# A helical minibinder for a Thermoplasma TIGR00725 family protein

The target, a TIGR00725 family protein from Thermoplasma: MPELNIAVIGGSRVSQEVCTLSYNVGRILAKYNVVVFCGGLTGVMECVSKGVSEGNGIVVGILPGYDPSEANDYVTIKVPTGMGYMRNFLIIRASQAVISIDGSAGTLSEASFAISEGKDVVSLFELNIPRKKEKEGHVYVEPDPEKAVQMAIELAKNWKWHEENE

The starting binder, 67 residues long: DDDDEREFVEELRKAPSVSSLRKLLEFVRKPMKNERVKRAMKRLERALEEIIELIEDADDDDDRRRR

Modelled complex:
Amino acid sequence: MPELNIAVIGGSRVSQEVCTLSYNVGRILAKYNVVVFCGGLTGVMECVSKGVSEGNGIVVGILPGYDPSEANDYVTIKVPTGMGYMRNFLIIRASQAVISIDGSAGTLSEASFAISEGKDVVSLFELNIPRKKEKEGHVYVEPDPEKAVQMAIELAKNWKWHEENE
Amino acid sequence: DDDDEREFVEELRKAPSVSSLRKLLEFVRKPMKNERVKRAMKRLERALEEIIELIEDADDDDDRRRR
């Protein structure tokens, strides 16, 4: 069974409702043969990490600074990059599909980058990113966490890594 | 389009130096005991290599245009 890399993006400050939703996404992801990539900090990142960790899954936290202690308590593998905001490029490029959980401006920016890199994004909240090029990924809006994870898994299975295309 | 890719590379050139990114690459390459983690980290390693290559290619193009 192929192992899949799934990115999860979302706001660093969230309501309890969004946190519960993120936790549920994490629990569901842990049922699959996936490794979750995220920014390793708070909000969606922490709530998803908790769900994955309690489901005995793996979370790789790609951290903005140099100090691994900035990671939330549930990250399995801490990668301090010192890249700041730009570490999102690593998160997206290491992943086959993206799950987006909120609609904040920061999350829109991250989702837009993923689309421009050809990655598909499954958003649990309304998210509209116009596609300008055929090579760009698609945004799918799916508010049900079980269906969203299943969709992201199927999209990730269809991702072709650069070396496989050459 | 080409303008979008150029903007992306220019933002990468404002990030940590290539030297710093290569030290990060050394960290990412450290041996891992867990096979699932090891395989996932290979994709991170490849992503970092690709970003370094993009930055180095842009620097080479700038040098050629200045000559």
């Amino acid at each position: 069974m192929p192992e899949l890399n799934i990115a999860v993006i979302g706001g660093s400050r969230v309501s309890q409702e969004v946190c519960t939703l993120s936790y549920n996404v994490g629990r569901i992801l842990a049922k699959y043969n996936v490794v979750v990539f995220c920014g390793g900090l708070t909000g969606v990142m922490e709530c998803v990490s908790k769900g994955v960790s309690e489901g005995n899954g793996i979370v790789v936290g790609i951290l903005p600074g140099y100090d691994p202690s900035e990671a939330n308590d549930y990250v399995t593998i801490k990668v301090p990059t010192g890249m700041g905001y730009m570490r999102n490029f690593l998160i997206i490029r290491a992943s086959q599909a993206v799950i987006s959980i909120d609609g904040s401006a920061g999350t829109l920016s991250e989702a837009s980058f993923a689309i421009s890199e050809g990655k598909d994004v499954v958003s649990l909240f309304e998210l509209n990113i116009p596609r300008k090029k055929e090579k760009e990924g698609h945004v799918y809006v799916e508010p049900d966490p079980e269906k969203a994870v299943q969709m992201a898994i199927e999209l990730a299975k269809n991702w072709k890594w650069h070396e496989e295309n050459e | 389009d080409d303008d979008d890719e150029r903007e992306f590379v220019e933002e990468l050139r404002k990030a940590p130096s290539v030297s710093s990114l290569r030290k990060l690459l050394e960290f990412v390459r450290k041996p891992m005991k867990n096979e699932r983690v090891k395989r996932a980290m290979k994709r991170l390693e490849r992503a970092l290599e690709e970003i370094i290559e993009l930055i180095e290619d842009a620097d080479d193009d700038d040098d050629r245009r200045r000559r």

The site is a hydrophobic surface with charged edges. The target's strands contribute Val35, Phe37, Ile58, Val60, Ile62, Ile77 and Val79, and a loop carrying Thr81 and Met83 leads to a helix bearing Met86, Phe89, Leu90, Arg93 and Ala94. Helix 3 of the binder lies across both the strands and this helix. Binder helix 1 covers target Met86 and Phe89, while helix 2 meets target Val79 and Thr81.

All structures and binding effects here are predicted by computation, and none is measured in a laboratory. Each design is made from, and compared with, the best design so far, which is initially the starting binder.

## The charged edge and helix 1

R39N+R43P leaves the modelled interaction about as strong as before, and the changes are not kept. In binder helix 3, Arg39 forms a salt bridge with target Glu3, and Arg43 forms one with target Glu163. Both bridges disappear, although Pro43 still rests against target Ala94 and Trp161. Exposed charge pairs often contribute little because water competes for them, which may be the case here.

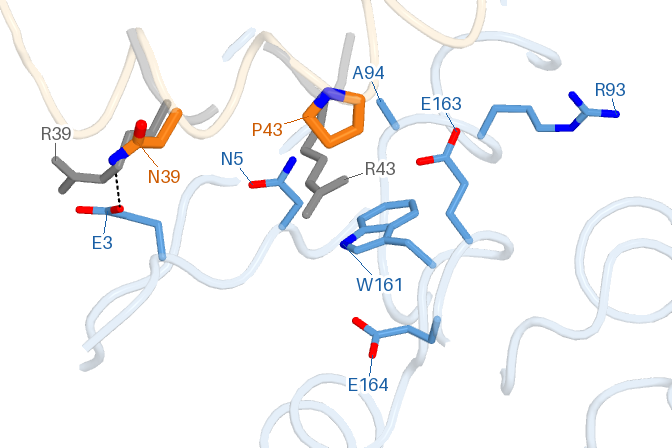
R43P and R39N near target Glu3, Ala94, Trp161 and Glu163, with old side chains in gray, new ones in orange and target residues in blue. These views use one predicted model apiece and draw its polar contacts as dashes; the text counts only contacts that most of the models share.

F8M+P16I is predicted to stabilize the complex and becomes the best design so far. In binder helix 1, Phe8 touches target Phe89, whereas the flexible Met8 reaches Phe113 as well. In the following loop, Ile16 keeps the contact that proline makes with target Met83. Wider coverage of the aromatic patch is a plausible reason for the gain, but either change could contribute.

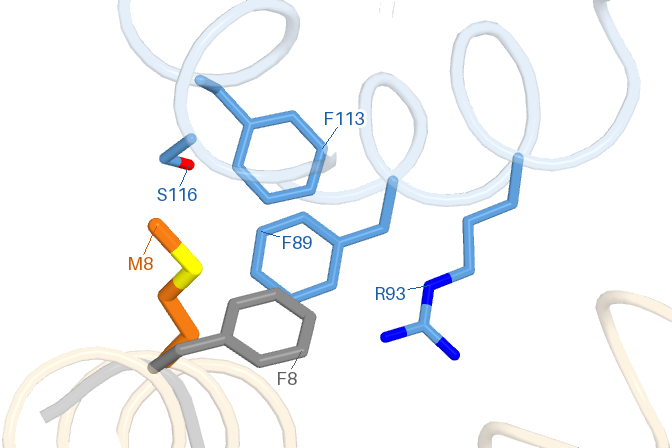
F8M beside target Phe89 and Phe113.

## The hydrophobic center and its flanks

D1L+L44H is expected to hurt severely. Binder Asp1 normally lies against target Lys133 and pairs with Lys135, while Leu44, in helix 3, nestles among target Ile62, Val79, Leu90 and Ala94. The changed binder cannot be placed reliably, so its contacts are unknown. A polar histidine seems ill suited to that oily pocket, though the terminal acidic side chain is removed too.

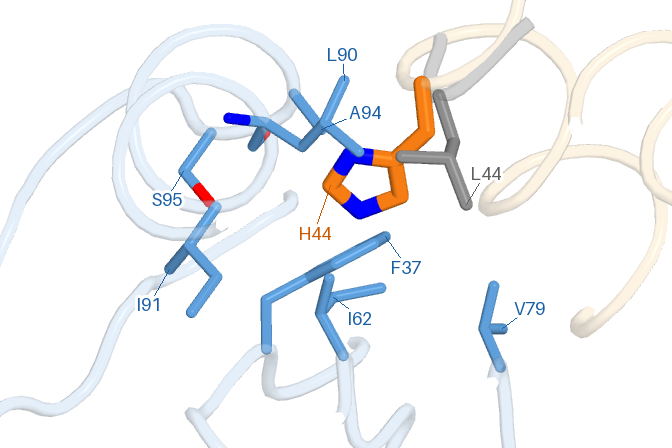
L44H laid onto the earlier design's pose, among target Ile62, Val79, Leu90 and Ala94.

With L12M+I16E, the modelled interaction gets much weaker. Binder Leu12 covers target Met86 and Phe89, but Met12 finds no lasting partner. Glu16 gives up target Met83 and only grazes Tyr66, and binder Ala15 also loses target Met86. Together the changes appear to loosen the end of helix 1 from its nonpolar patch.

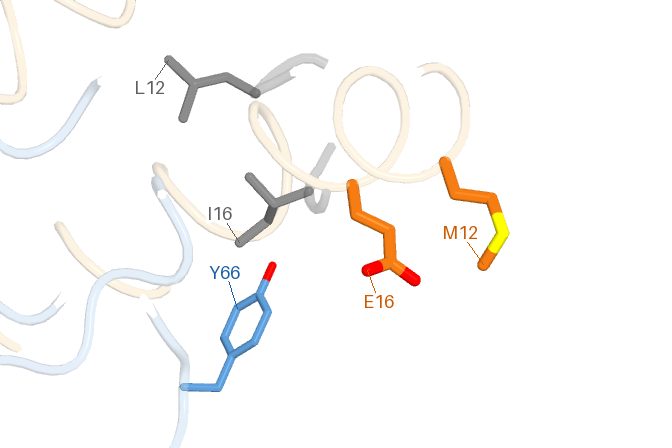
L12M and I16E with target Tyr66, the old binder laid onto the new pose.

R36I+L44R is predicted to destabilize the complex greatly, and no dependable binding arrangement emerges. Binder Arg36 in helix 3 touches target Ile58 and hydrogen-bonds to Asn33 and the Val34 backbone, bonds that an isoleucine side chain cannot make. Arg44 would bring a long, charged side chain into the hydrophobic pocket that leucine fills, and burying an unpaired charge is usually costly.

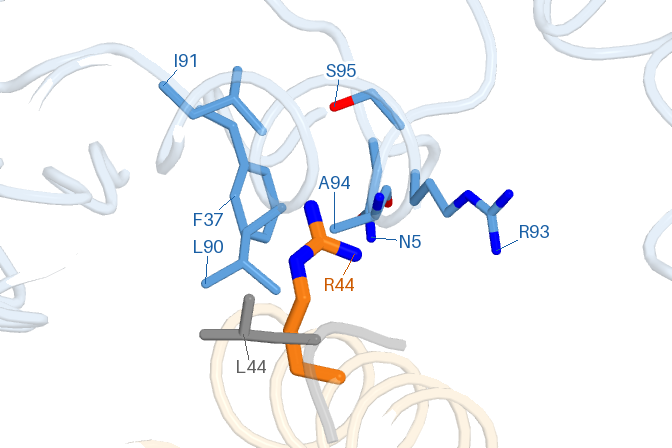
L44R laid onto the earlier design's pose, near target Phe37, Leu90, Arg93 and Ala94.

F27Y+V37I is expected to leave affinity essentially unchanged and is not carried forward. In binder helix 2, Tyr27 keeps the ring against target Val79 and Pro80 and adds a hydrogen bond to the Lys78 backbone. In helix 3, Ile37 meets target Ile58 and Ile77 just as valine does. The new hydrogen bond may merely replace one with water.

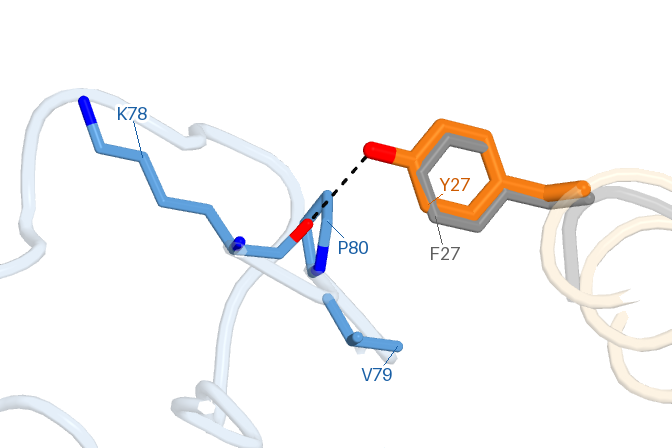
F27Y beside target Lys78, Val79 and Pro80.

A large loss of affinity is predicted for L44F+L54E. Binder Phe44 retains target Ile62, Leu90 and Ala94 but loses Val79. Farther along helix 3, Glu54 forms a salt bridge with target Arg93, which Leu54 hardly reaches. Contacts also shift at a distance: binder Ala15 leaves target Met86, and binder Glu5 approaches the like charge of target Glu117. The rigid ring may fit the pocket poorly and alter how the whole binder sits.

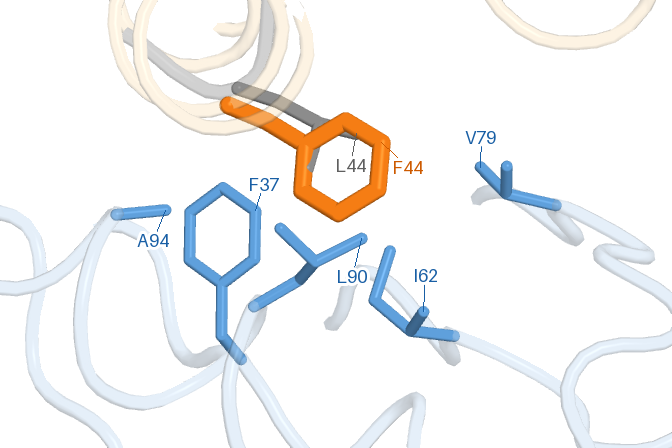
L44F among target Phe37, Ile62, Val79, Leu90 and Ala94.

L24Q+I51L makes the modelled interaction far weaker. Gln24 in binder helix 2 still touches target Thr81, but puts a polar amide where leucine offers hydrocarbon. In helix 3, position 51 trades target Leu90 for Met83 and Phe89. Meanwhile binder Glu11 and Ala15 lose target Met86, and binder Leu12 loses Phe89, suggesting that one or both original residues help to position helix 1.

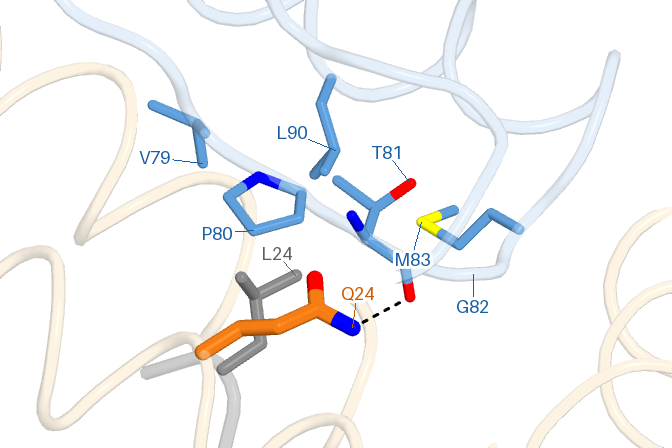
L24Q near target Thr81, Met83 and Leu90.

## The rim and the packing beside it

D1E+R43L is expected to reduce affinity sharply, leaving the binder without a credible placement. Glu1 preserves the charge that binder Asp1 presents to target Lys135. Leu43 removes the arginine that lies on target Trp161 and pairs with Glu163. Since the design containing R43P loses that bridge without apparent harm, the contacts do not explain so large an effect.

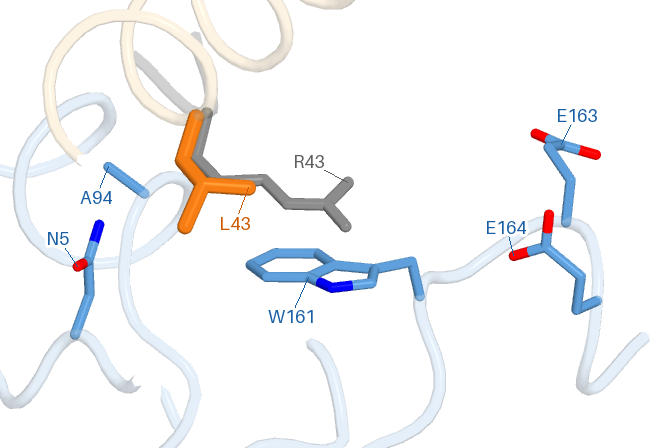
R43L near target Trp161, Glu163 and Glu164.

L12W+M41L is predicted to destabilize the complex. Binder Trp12 touches the same target residues as leucine, Met86 and Phe89, so its bulk wins no new partner. In helix 3, Leu41 keeps target Val60 but loses the Ile77 contact of the longer methionine. Either crowding at position 12 or shorter reach at 41 could be responsible.

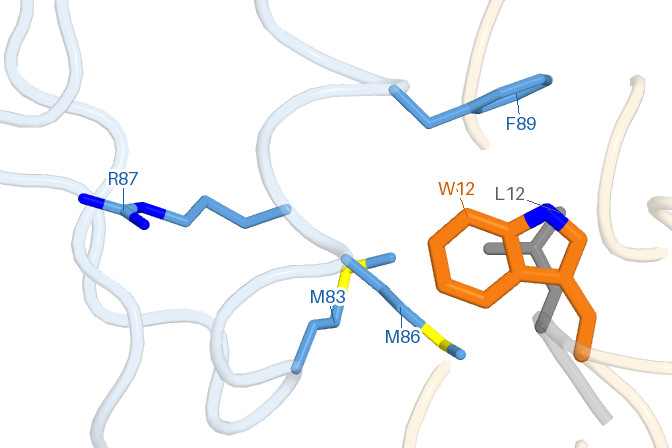
L12W beside target Met86 and Phe89.

R39T+E50I is expected neither to help nor to hurt, so the best design so far stands. Binder Arg39 and Glu50 form salt bridges with target Glu3 and Arg93, respectively, and their replacements only brush those partners. Among other shifts, binder Met32 gains target Ile77 while binder Ala15 loses Met86. These bridges look dispensable, although new contacts may mask a cost.

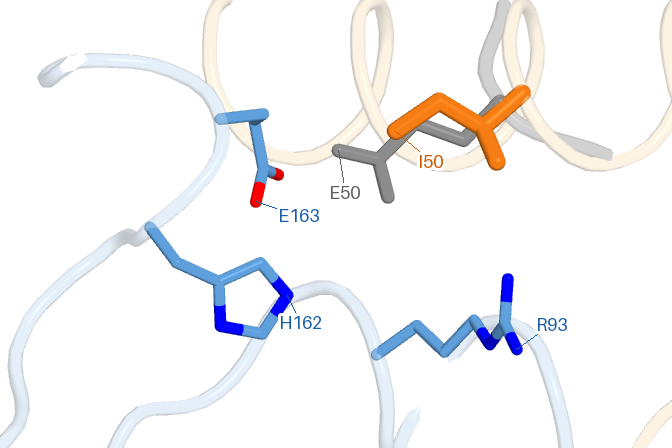
E50I near target Arg93, His162 and Glu163.

The modelled interaction gets weaker with F27I+R36N. Binder Ile27 no longer holds the target, whereas the phenylalanine ring covers Val79 and Pro80. Asn36 touches target Glu3 but lacks arginine's contact with Ile58 and its hydrogen bonds to Asn33 and the Val34 backbone. Both replacements may simply be too short for their original partners.

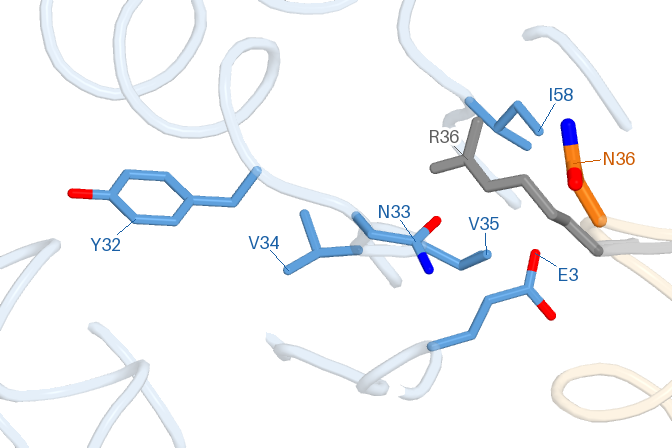
R36N near target Glu3, Asn33, Val34 and Ile58.

E11D+L48A is expected to reduce affinity. Binder Glu11 in helix 1 leans on target Met86, and Leu48 in helix 3 leans on target Leu90. The shorter Asp11 and Ala48 scarcely reach them, probably leaving nonpolar surface less well covered. Even a charged residue such as glutamate can supply packing through its methylene groups.

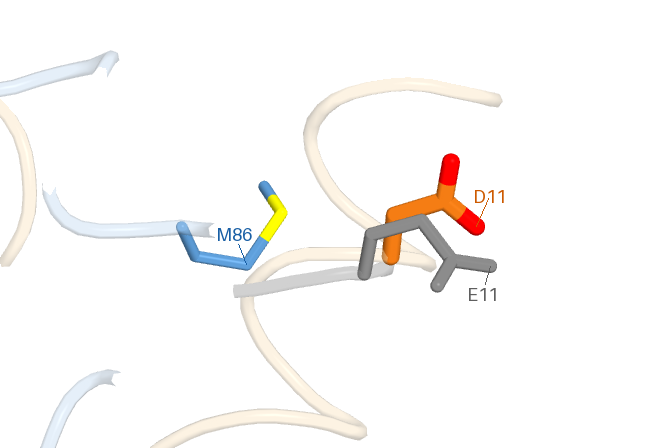
E11D beside target Met86.

## Along helix 3

R39N+L48V is expected to enhance affinity, and both changes join F8M+P16I in the best design so far. Binder Asn39 gives up the salt bridge to target Glu3, while Val48, unlike alanine, stays against target Leu90. Binder Met32 gains target Ile77, and binder Arg36 moves its hydrogen bonding from target Asn33 and Val34 to the Asn56 backbone. Valine may let the helix settle more favorably, but neither change is tested alone.

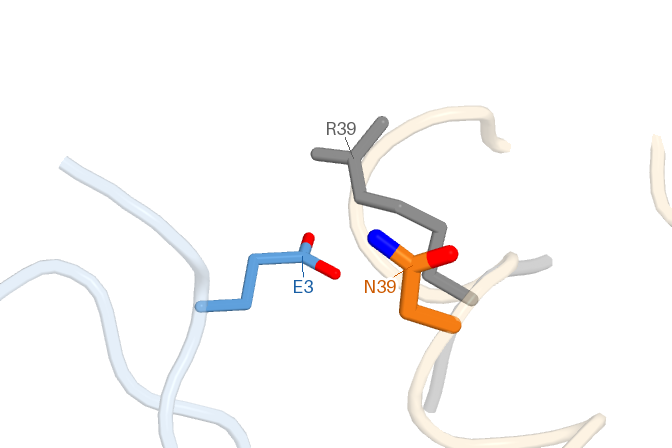
R39N beside target Glu3.

A40G+A47K is predicted to destabilize the complex severely, with no trustworthy bound structure. Binder Ala40 fits against target Val35 and Phe37, and Ala47 sits against target Arg93. Glycine removes the packing methyl group and tends to loosen helices, while lysine would add bulk and positive charge beside an arginine. Either could unseat helix 3.

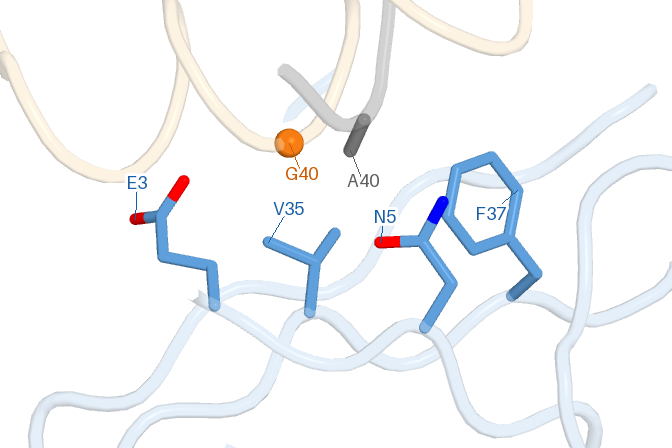
A40G near target Val35 and Phe37.

R43N+E50R weakens the modelled interaction. Binder Asn43 stays on target Trp161 but loses arginine's salt bridges to Glu163 and Glu164. At binder position 50, attraction to target Arg93 gives way to a close approach of positive charges. Binder Met32 and Met41 also lose target Ile77 and Val60, respectively. Given the tolerated design containing E50I, repulsion is a likelier cause than the missing Arg93 bridge.

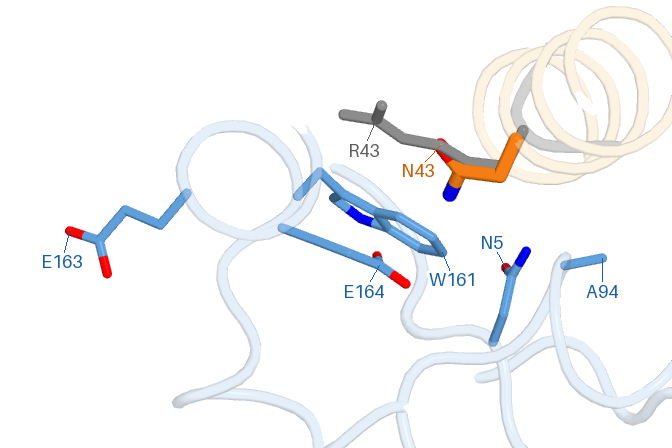
R43N near target Trp161, Glu163 and Glu164.

P31L+R43N has little effect on predicted affinity and is not kept. Binder Asn43 again loses the salt bridges, but here it hydrogen-bonds to target Asn5 and touches Ala94 and Trp161. In the binder loop, Leu31 reaches target Ile77, which proline does not, while neighboring Met32 lets go of it. That asparagine is tolerated here adds to the suspicion of E50R in the previous design.

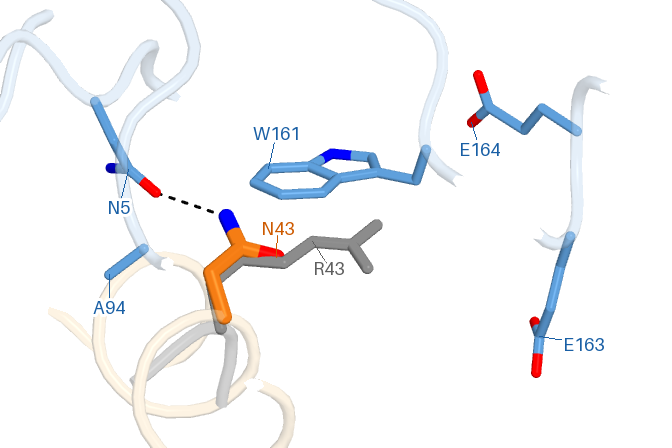
R43N near target Asn5, Ala94 and Trp161.

A40L+R43F is expected to hurt greatly, and the binder's position becomes uncertain. Binder Ala40 lies directly against target Val35 and Phe37, where leucine probably has too little room. Phe43 could in principle meet target Trp161, but cannot replace arginine's pairing with Glu163 and Glu164. The cost of each change remains unresolved.

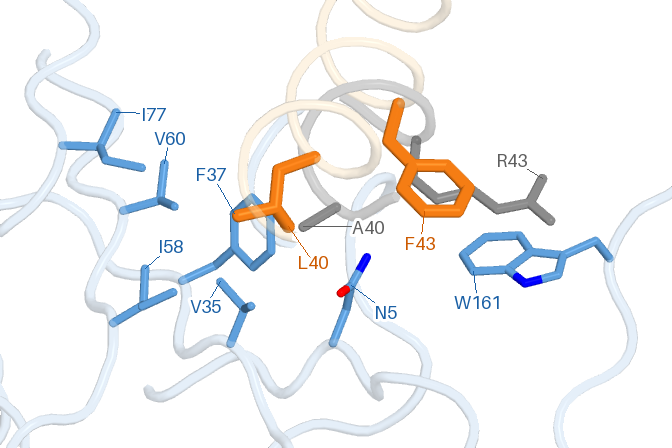
A40L and R43F near target Val35, Phe37, Ile58 and Trp161.

With A15F+R43Y, affinity is predicted to fall. Binder Phe15 in helix 1 touches target Met86 as alanine does, and Tyr43 keeps target Trp161 without the salt bridges. Binder Ala40 gains a backbone hydrogen bond to target Asn5, but binder Glu11, Met32 and Arg36 lose target Met86, Ile77 and Asn56, respectively. The added rings may displace more useful contact than they provide.

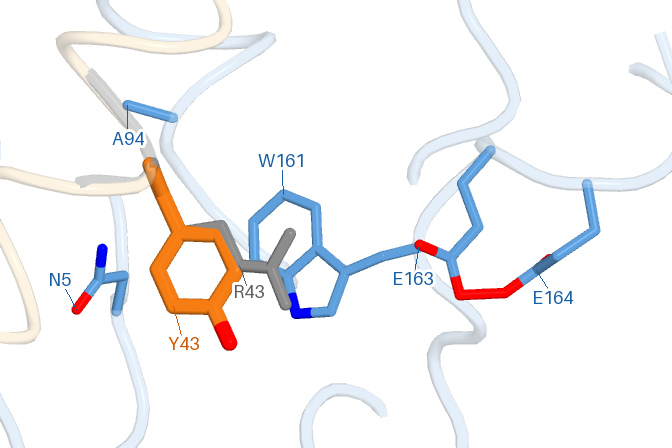
R43Y near target Asn5, Trp161, Glu163 and Glu164.

## The whole interface

The best design overall carries F8M+P16I+R39N+L48V. It is predicted to form a much more stable complex than the starting binder, and its interface is modelled with confidence.

Its sequence: DDDDEREMVEELRKAISVSSLRKLLEFVRKPMKNERVKNAMKRLERAVEEIIELIEDADDDDDRRRR

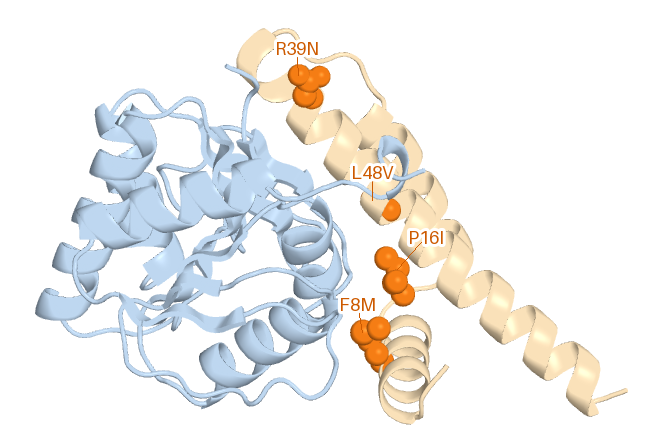
The final complex, with the target in pale blue, the binder in pale orange and side chains that differ from the start as orange spheres.

The predictions favor a binder whose helix 3 presents closely fitted nonpolar side chains. Leu44 fills the pocket of target Ile62, Val79, Leu90 and Ala94, flanked by small alanines at binder positions 40 and 47. Binder Val37 and Met41 cover the target's strands, Val48 meets target Leu90, and Ile51 meets Phe89 and Leu90.

Elsewhere they favor binder Met8, Leu12, Ala15 and Ile16 over the patch of target Met83, Met86, Phe89 and Phe113, with Glu11 long enough to reach Met86. Helix 2 fares best with leucine at 24 and an aromatic ring at 27, against target Thr81, Val79 and Pro80. At the rim, binder Arg36 offers reach and hydrogen bonding, whereas the salt bridges from positions 39, 43 and 50 can be lost in some combinations without predicted harm.

Because the changes come in pairs, advice on single positions is an inference. With that limit, the predictions argue against polar, charged or aromatic residues at binder position 44, glycine or bulk at 40, large hydrophobic residues at 43, trimming 48 to alanine, polar replacements at 16 or 24, and positive charge at 47 or 50 beside target Arg93.